Side-chain swaps in an antibody against a bacterial YCII-related protein

The target was a bacterial YCII-related domain-containing protein, possibly just one domain of it. The site was a largely helical surface with adjoining loops and strands, mixing aromatic and charged side chains. The binder was an antibody Fv with a heavy chain (HC) and a light chain (LC). Every structure and outcome here was computed, and nothing was measured.

Target sequence: MARAQLLQFIYTLEPVRPEVVTDPNVWTEKDEQTFQRHWAYLSKATEEGIVILAGRAQDGQGPAICVFEAKSEAEARTFMESDPFVAEGFARARLHPFRVALQRKQKI

Starting design: VH: QVQLVESGGGLVKPGGSLRLSCAASGFKLEVFPVSWVRQAPGKGLEWVGRIGNWWADGTTDYAAPVKGRFTFSRDDSKNTLYLQMSSLKTEDTALYYCTTQIVDEDDDDKVYEYWGQGTLVTVSS VL: DIQMTQSPSSLSASVGDRVTITCRASQSIKNELNWYQQKPGKAPKFLIYAASKLGGGVPSRFRGSGSGTDFTLTISSLQPEDFATYYCQQKSGTTSTFGQGTKVEIK

Modelled complex:
């Protein structure tokens, strides 16, 4: 019996103000609150199994990414645009269809 | 439940060093920013510095009177922030608090700010 | 650093009174101003952020207003638990600074 299959997507996040990565003086209390909503958004989606992996390059140049599942590109775009980083204007996002090739088992 | 507990305060001579700890529970210190605020006996509140959130990669900021003498570090495995103080002066005598602001998305995105009970540092010749 | 000056340094009031405390910044801080309450022997309690937004769990009798350089904390009907020292804090500059405090005492 064939199962309905979710599609996989990745979106990248790029801060509108790149200096937020390296200079704590440019983070406002509002920016911090946006970050915390973003963290909660992705944390819940990860717990629910929607998000496969989220993270950020640590060299100041590479991307922040979210790899996730959705039924369609339209649903994937809604998910990406609902991310508080995107919805509140902290970061720009770009969506791409994706396929997870390999994934390790979670360490204890 | 969010909690912060400071420790490591004590009596130290001018020029000495001391390391304070801020142990966090109910949230990941690695993720959320933490500030230090001090209060000299009978005086008002004075901001000391902060360590940034996960996205800010733990970058730090310090008040002018302590810059170059105080350094934050953290041990994520212990969920603990350290304040290393050196070249201590009598004007550093104070009760030292750590504090964090948390948005509670489960409570209509209300903003809470949690403070520890403080740890007393006395710098006396 | 941005200096924060509170007025008055202290005041006496009765339960039920409307209390107003002001805070002035040495330069514009937009709306990046917090208010705190502190009782003797206790850590500060967060009241107001972004000049006018109520912190979680804070009673609605507390109201913040102002922008730029002039800010006000108003307690619309003073309760017995409101006798405390109040501090403003700016969060706009490279570093943060607090006002010197306003002590609200029972008349």
């Amino acid at each position: 019996m064939a199962r309905a299959q979710l599609l996989q997507f990745i979106y990248t996040l790029e801060p509108v103000r790149p200096e937020v990565v390296t200079d704590p003086n440019v983070w406002t209390e509002k920016d911090e609150q946006t970050f915390q909503r973003h963290w909660a958004y992705l944390s819940k989606a990860t717990e629910e199994g929607i998000v496969i992996l989220a993270g950020r390059a640590q060299d100041g140049q590479g991307p922040a990414i979210c790899v996730f599942e959705a039924k369609s590109e339209a649903e994937a775009r809604t998910f990406m645009e609902s991310d508080p980083f995107v919805a509140e204007g902290f970061a720009r996002a770009r969506l791409h269809p994706f396929r997870v090739a390999l994934q390790r088992k979670q360490k204890i | 439940q969010v909690q912060l507990v400071e420790s490591g305060g004590g009596l130290v001579k001018p020029g000495g060093s001391l390391r304070l700890s801020c142990a966090a529970s109910g949230f990941k210190l690695e993720v959320f920013p933490v500030s230090w605020v001090r209060q000299a006996p009978g005086k008002g509140l004075e901001w000391v510095g902060r360590i940034g959130n996960w996205w800010a990669d733990g970058t730090t900021d310090y008040a002018a009177p302590v810059k170059g003498r105080f350094t934050f570090s953290r041990d994520d495995s212990k969920n603990t922030l350290y304040l290393q103080m050196s070249s201590l002066k009598t004007e550093d005598t104070a009760l030292y608090y750590c504090t964090t602001q948390i948005v509670d998305e489960d409570d209509d995105d209300k903003v809470y700010e949690y403070w520890g009970q403080g740890t007393l540092v006395t710098v006396s010749s | 650093d941005i200096q924060m000056t509170q007025s008055p340094s202290s005041l006496s009031a009765s339960v039920g009174d409307r209390v107003t405390i002001t805070c002035r910044a040495s330069q514009s801080i937009k709306n990046e101003l917090n208010w705190y309450q502190q009782k003797p022997g206790k850590a500060p309690k967060f009241l107001i952020y972004a000049a006018s937004k109520l912190g979680g769990g804070v009673p609605s009798r507390f109201r913040g207003s102002g922008s730029g350089t002039d800010f006000t904390l108003t307690i619309s009907s003073l309760q017995p638990e409101d006798f405390a020292t109040y501090y403003c804090q700016q969060k706009s500059g490279t570093t943060s600074t607090f006002g010197q405090g306003t002590k609200v005492e029972i008349k």

Numbering runs sequentially along each chain. Binder residues carry HC or LC, and unprefixed residues are the target's. Each mutant was built on the running best, initially the starting design, and compared with it.

1. HC N53H replaced a CDR-H2 asparagine that hydrogen-bonded to E32 and lay against W27, E32 and F35. Predicted binding was weaker, and the swap was dropped. Histidine kept the hydrogen bond, but HC V31 lost F35 and HC W55 lost P15, suggesting that the larger ring disturbed its neighbours.

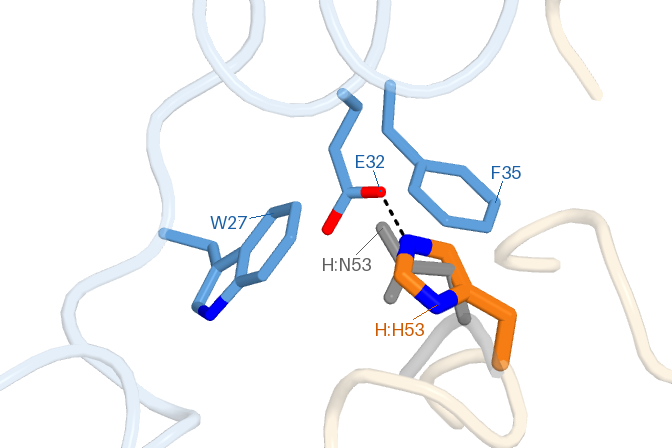
HC N53H beside W27, E32 and F35, with the old side chain gray, the new one orange and target residues blue. Dashes in these pictures mark polar contacts in a single prediction; the description keeps to bonds found in a majority of the models.

2. In HC V31P + HC A56Q + HC V103M, the old residues touched F35 and W39, W27, and Q33 and Q36, respectively. The mutant ranked about level and was not kept. Glutamine added P24 and a hydrogen bond to E32, and proline added Q36. Methionine reached R37 but lost the backbone hydrogen bond to Q36, so gains and losses may have cancelled.

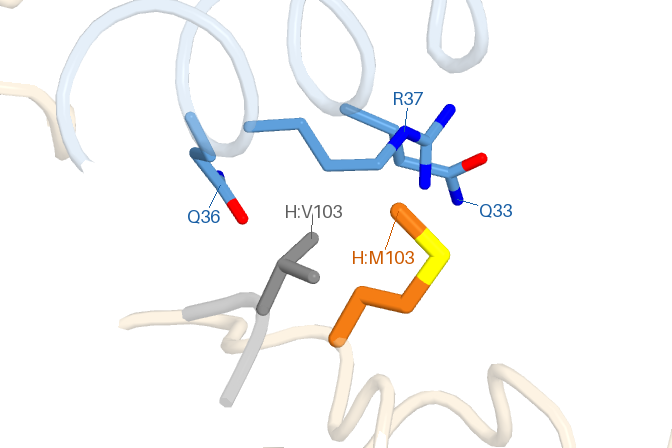
HC V103M with Q33, Q36 and R37.

3. HC W55Y + HC D109G changed a tryptophan nestled among P15, V21, W27, F35, R56, A64 and F85, and a CDR-H3 aspartate resting on R37. This was a better predicted binder and became the running best. Tyrosine kept the backbone hydrogen bond to R56 and traded P15 and A64 for F90, while glycine made no lasting contact. The smaller ring may have suited this aromatic pocket, though neither swap was tried alone.

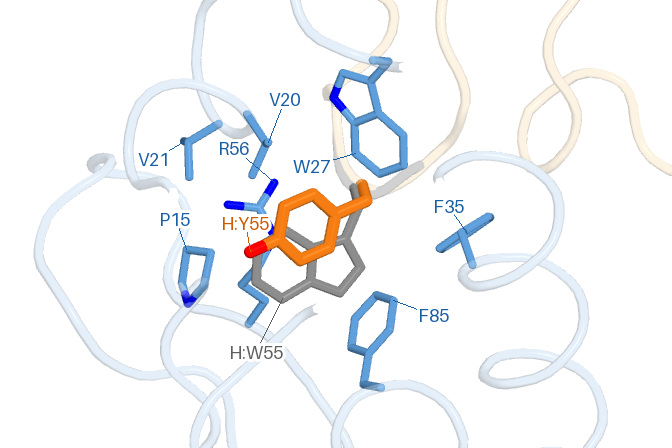
HC W55Y among P15, V20, V21, W27, F35, R56 and F85.

4. HC N53K + LC E32P replaced the asparagine bonded to E32 and a glutamate that grazed T28. Predicted binding was much weaker, so neither stayed. Lysine formed a salt bridge with E32 and proline brushed E29, but HC W54 lost R56 and HC Y55 lost F85. The new charge pair apparently could not offset looser aromatic packing.

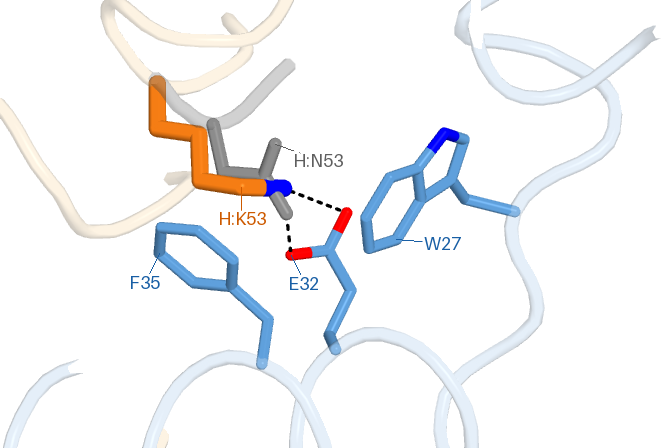
HC N53K with W27, E32 and F35.

5. HC V31L + HC R50M + HC Q101K altered the valine on F35 and W39, an arginine bonded to the P24 backbone, and a glutamine hydrogen-bonded to E29, Q33 and, through backbone, Q36. The mutant ranked lower and was discarded. Leucine lost F35, and methionine merely leaned on P24 and N25. Lysine paired with E29, but the glutamine's bonds vanished, as did the LC K91 salt bridge to E29. Any of these losses could have mattered.

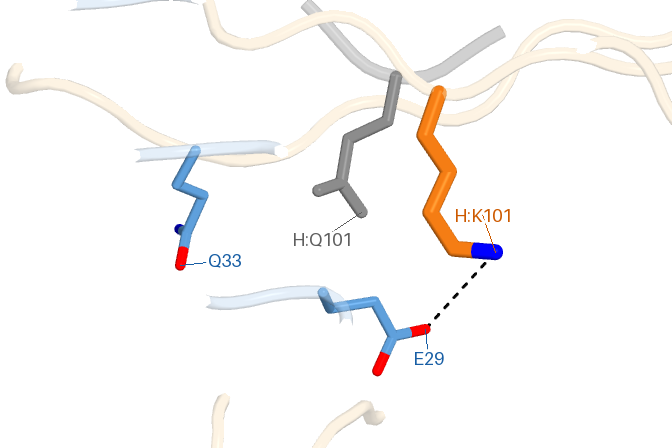
HC Q101K with E29 and Q33.

6. HC A56G + HC Q101R + LC T94S changed an alanine now only skimming V20, V21 and W27, the same glutamine, and a threonine against N25. Predicted binding was essentially unchanged, and the running best stood. Glycine had no stable contact, and serine hydrogen-bonded to N25. Arginine bridged to E29 while LC N34 and LC K91 lost their bonds to it, probably just exchanging partners.

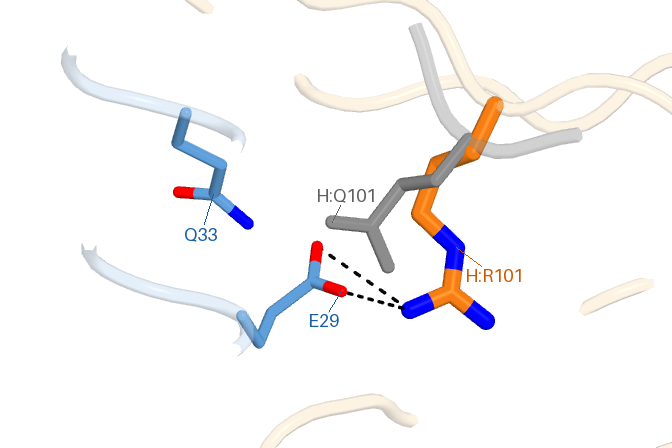
HC Q101R with E29 and Q33.

7. HC V31A + HC Y55F + LC T94S trimmed the valine on F35 and W39, the pocket tyrosine and the threonine on N25. The result was expected to be a far weaker binder and was set aside. Alanine lost F35, phenylalanine exchanged F90 for P15, and serine still touched N25. Poorer packing around F35 or the missing tyrosine hydroxyl might have been responsible.

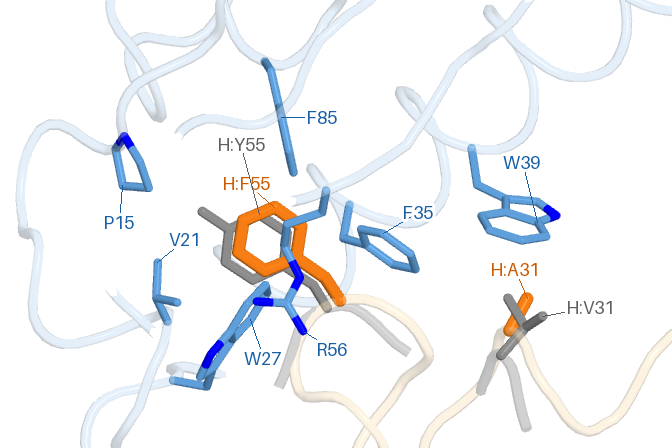
HC Y55F and HC V31A with P15, V21, W27, F35, W39, R56 and F85.

8. LC T94S, on its own, removed a methyl group from the residue touching N25. The ranking hardly moved, and threonine stayed. Serine held the same contact, which pointed to the HC swaps as the likelier cause of the previous mutant's fall.

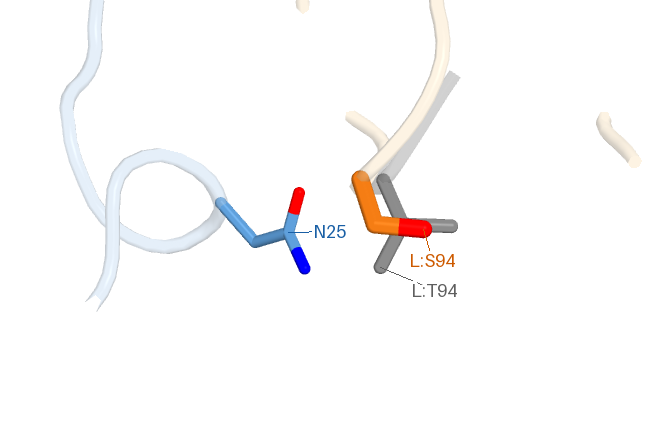
LC T94S next to N25.

9. HC A56L enlarged the alanine that skimmed V20, V21 and W27. The swap was expected to help and joined the running best. Leucine settled against P24 and W27, plausibly covering nonpolar ring surfaces that alanine was too short to bury.

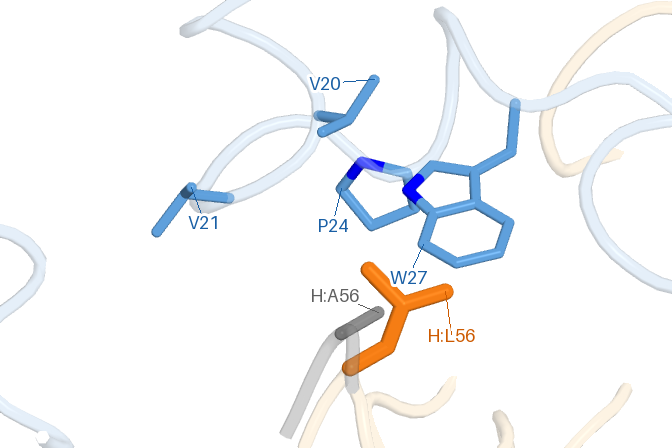
HC A56L with V20, V21, P24 and W27.

10. HC Y55K + HC E105D + LC T94H replaced the pocket tyrosine, a glutamate at the fringe of R37 and A40, and the threonine, now touching P24 and bonded to N25. The mutant ranked far lower and was abandoned. Aspartate met A40 and histidine kept only N25. Lysine bridged to E32 but left V20, V21, F85 and F90, and vacating that hydrophobic pocket was probably the main cost.

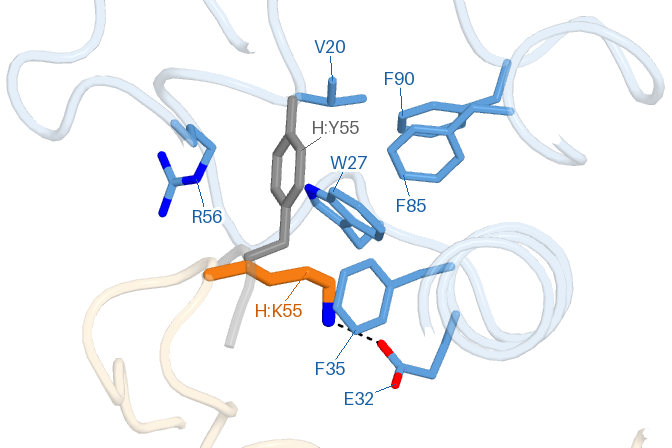
HC Y55K with V20, W27, E32, F35, R56, F85 and F90.

11. HC L56F + HC E105D + LC K91R changed the leucine on P24 and W27, the fringe glutamate, and the lysine paired with E29. Together they were expected to hurt, and none was retained. Arginine preserved the salt bridge and aspartate stayed peripheral. Phenylalanine added T22 and D23, but HC Y55 lost V20 and F90 and HC V31 lost F35, perhaps because the bulkier ring shifted the fit.

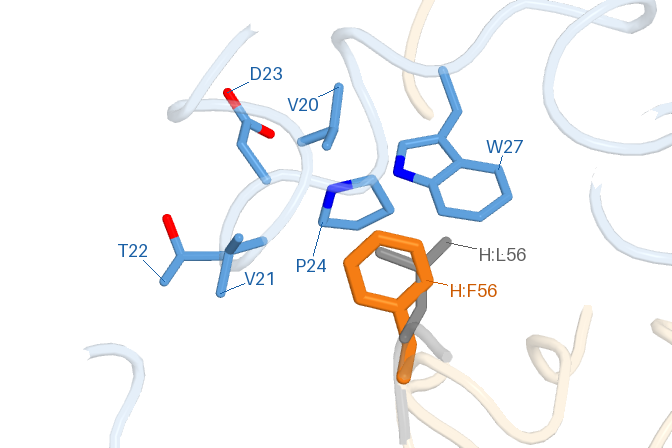
HC L56F with V20, V21, T22, D23, P24 and W27.

12. HC P33L + HC E105V + LC T94G involved a proline against E32, the glutamate near R37 and A40, and the threonine on P24 and N25. Predicted binding was stronger, and all three entered the running best. Leucine, which unlike proline has a backbone NH, gained a backbone hydrogen bond to E32. Valine packed against R37 and A40, while glycine nearly let go of N25. Either HC gain could have helped, but neither was isolated.

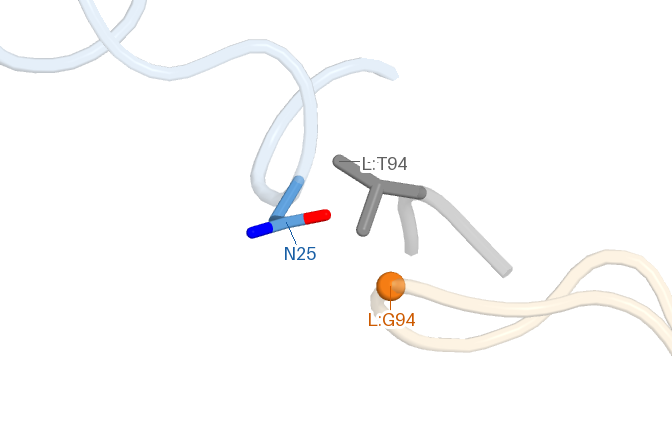
LC T94G near N25, with the old binder laid onto the new pose.

13. HC N53R + HC D57Y + HC I102F replaced the asparagine bonded to E32 and residues that only brushed Q58 and Q36, respectively. This poorer predicted binder was not pursued. Arginine bridged to E32 and phenylalanine stayed marginal. The new tyrosine spread over P15, V20, V21, W27, R56 and F90, yet HC Y55 lost W27 and HC W54 lost W39 and R56. New contacts seemed to displace established ones.

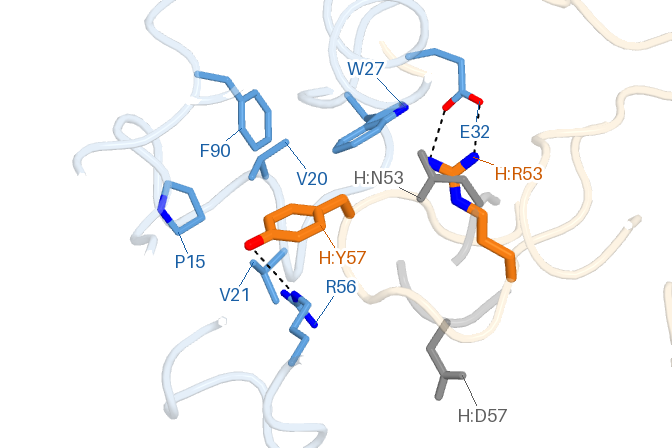
HC D57Y and HC N53R with P15, V20, V21, W27, E32, R56 and F90, the old binder laid onto the new pose.

14. HC N53M + HC V105H + HC V111M changed that asparagine, the valine on R37 and A40, and a valine glancing off Q33. The mutant ranked much lower and was dropped. Its placement on the target was too uncertain for contacts to explain why.

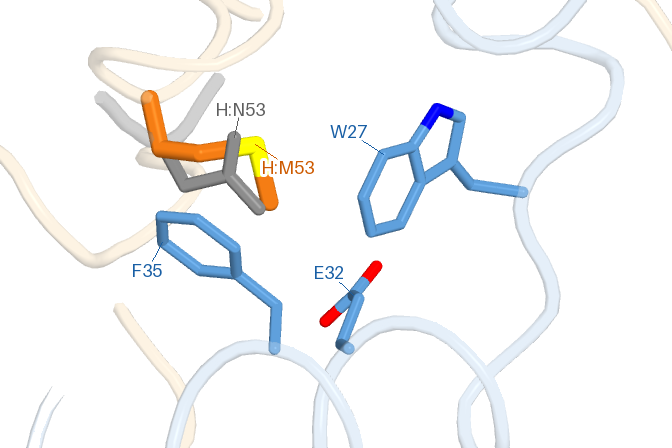
HC N53M with W27, E32 and F35.

15. HC F32H + HC N53I + HC Y55W replaced a phenylalanine on Q36, the asparagine bonded to E32, and the pocket tyrosine. Predicted binding weakened, leaving the running best in place. Histidine kept Q36, but isoleucine could not hydrogen-bond to E32. Tryptophan touched only F35, W39 and R56, unlike its original fit, suggesting that the loop had reseated.

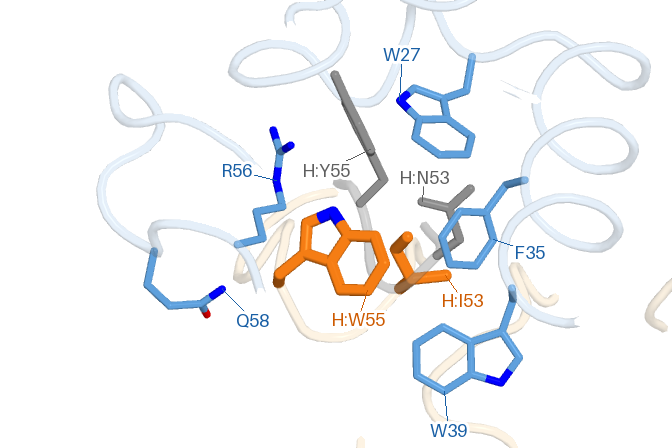
HC Y55W and HC N53I with W27, F35, W39, R56 and Q58, the old binder laid onto the new pose.

The overall best was mutant 12, carrying HC P33L + HC W55Y + HC A56L + HC E105V + HC D109G + LC T94G. It ranked far above the start, with a confidently predicted interface.

Final design: VH: QVQLVESGGGLVKPGGSLRLSCAASGFKLEVFLVSWVRQAPGKGLEWVGRIGNWYLDGTTDYAAPVKGRFTFSRDDSKNTLYLQMSSLKTEDTALYYCTTQIVDVDDDGKVYEYWGQGTLVTVSS VL: DIQMTQSPSSLSASVGDRVTITCRASQSIKNELNWYQQKPGKAPKFLIYAASKLGGGVPSRFRGSGSGTDFTLTISSLQPEDFATYYCQQKSGGTSTFGQGTKVEIK

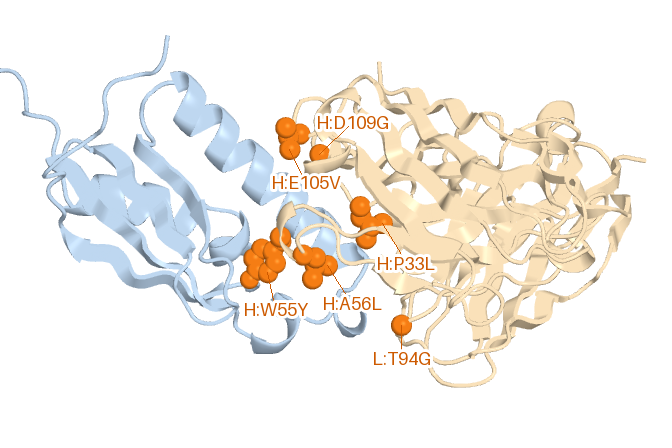
The final complex, with the target pale blue, the binder pale orange and side chains that differ from the start as orange spheres.

For this target, the predictions favored a snug CDR-H2: tyrosine at HC 55 among W27, F35, F85 and F90, a mid-sized hydrophobe at HC 56 over P24 and W27, and HC W54 against W39 and R56. HC 53 did best as a small, polar asparagine bonded to E32. Every mutant with something larger there ranked lower, though only histidine was tested alone.

Around this core, the favored design placed HC V31 on F35 and W39, HC L33 on E32, HC V103 on Q33 and Q36, and HC V105 on R37 and A40. It met E29 with the polar HC Q101 and LC N34 and the positive LC K91, while LC 94 tolerated small residues. The predictions argued against extra positive charges aimed at E29 or E32, which never came with a gain, and against bulk that loosened the existing aromatic packing.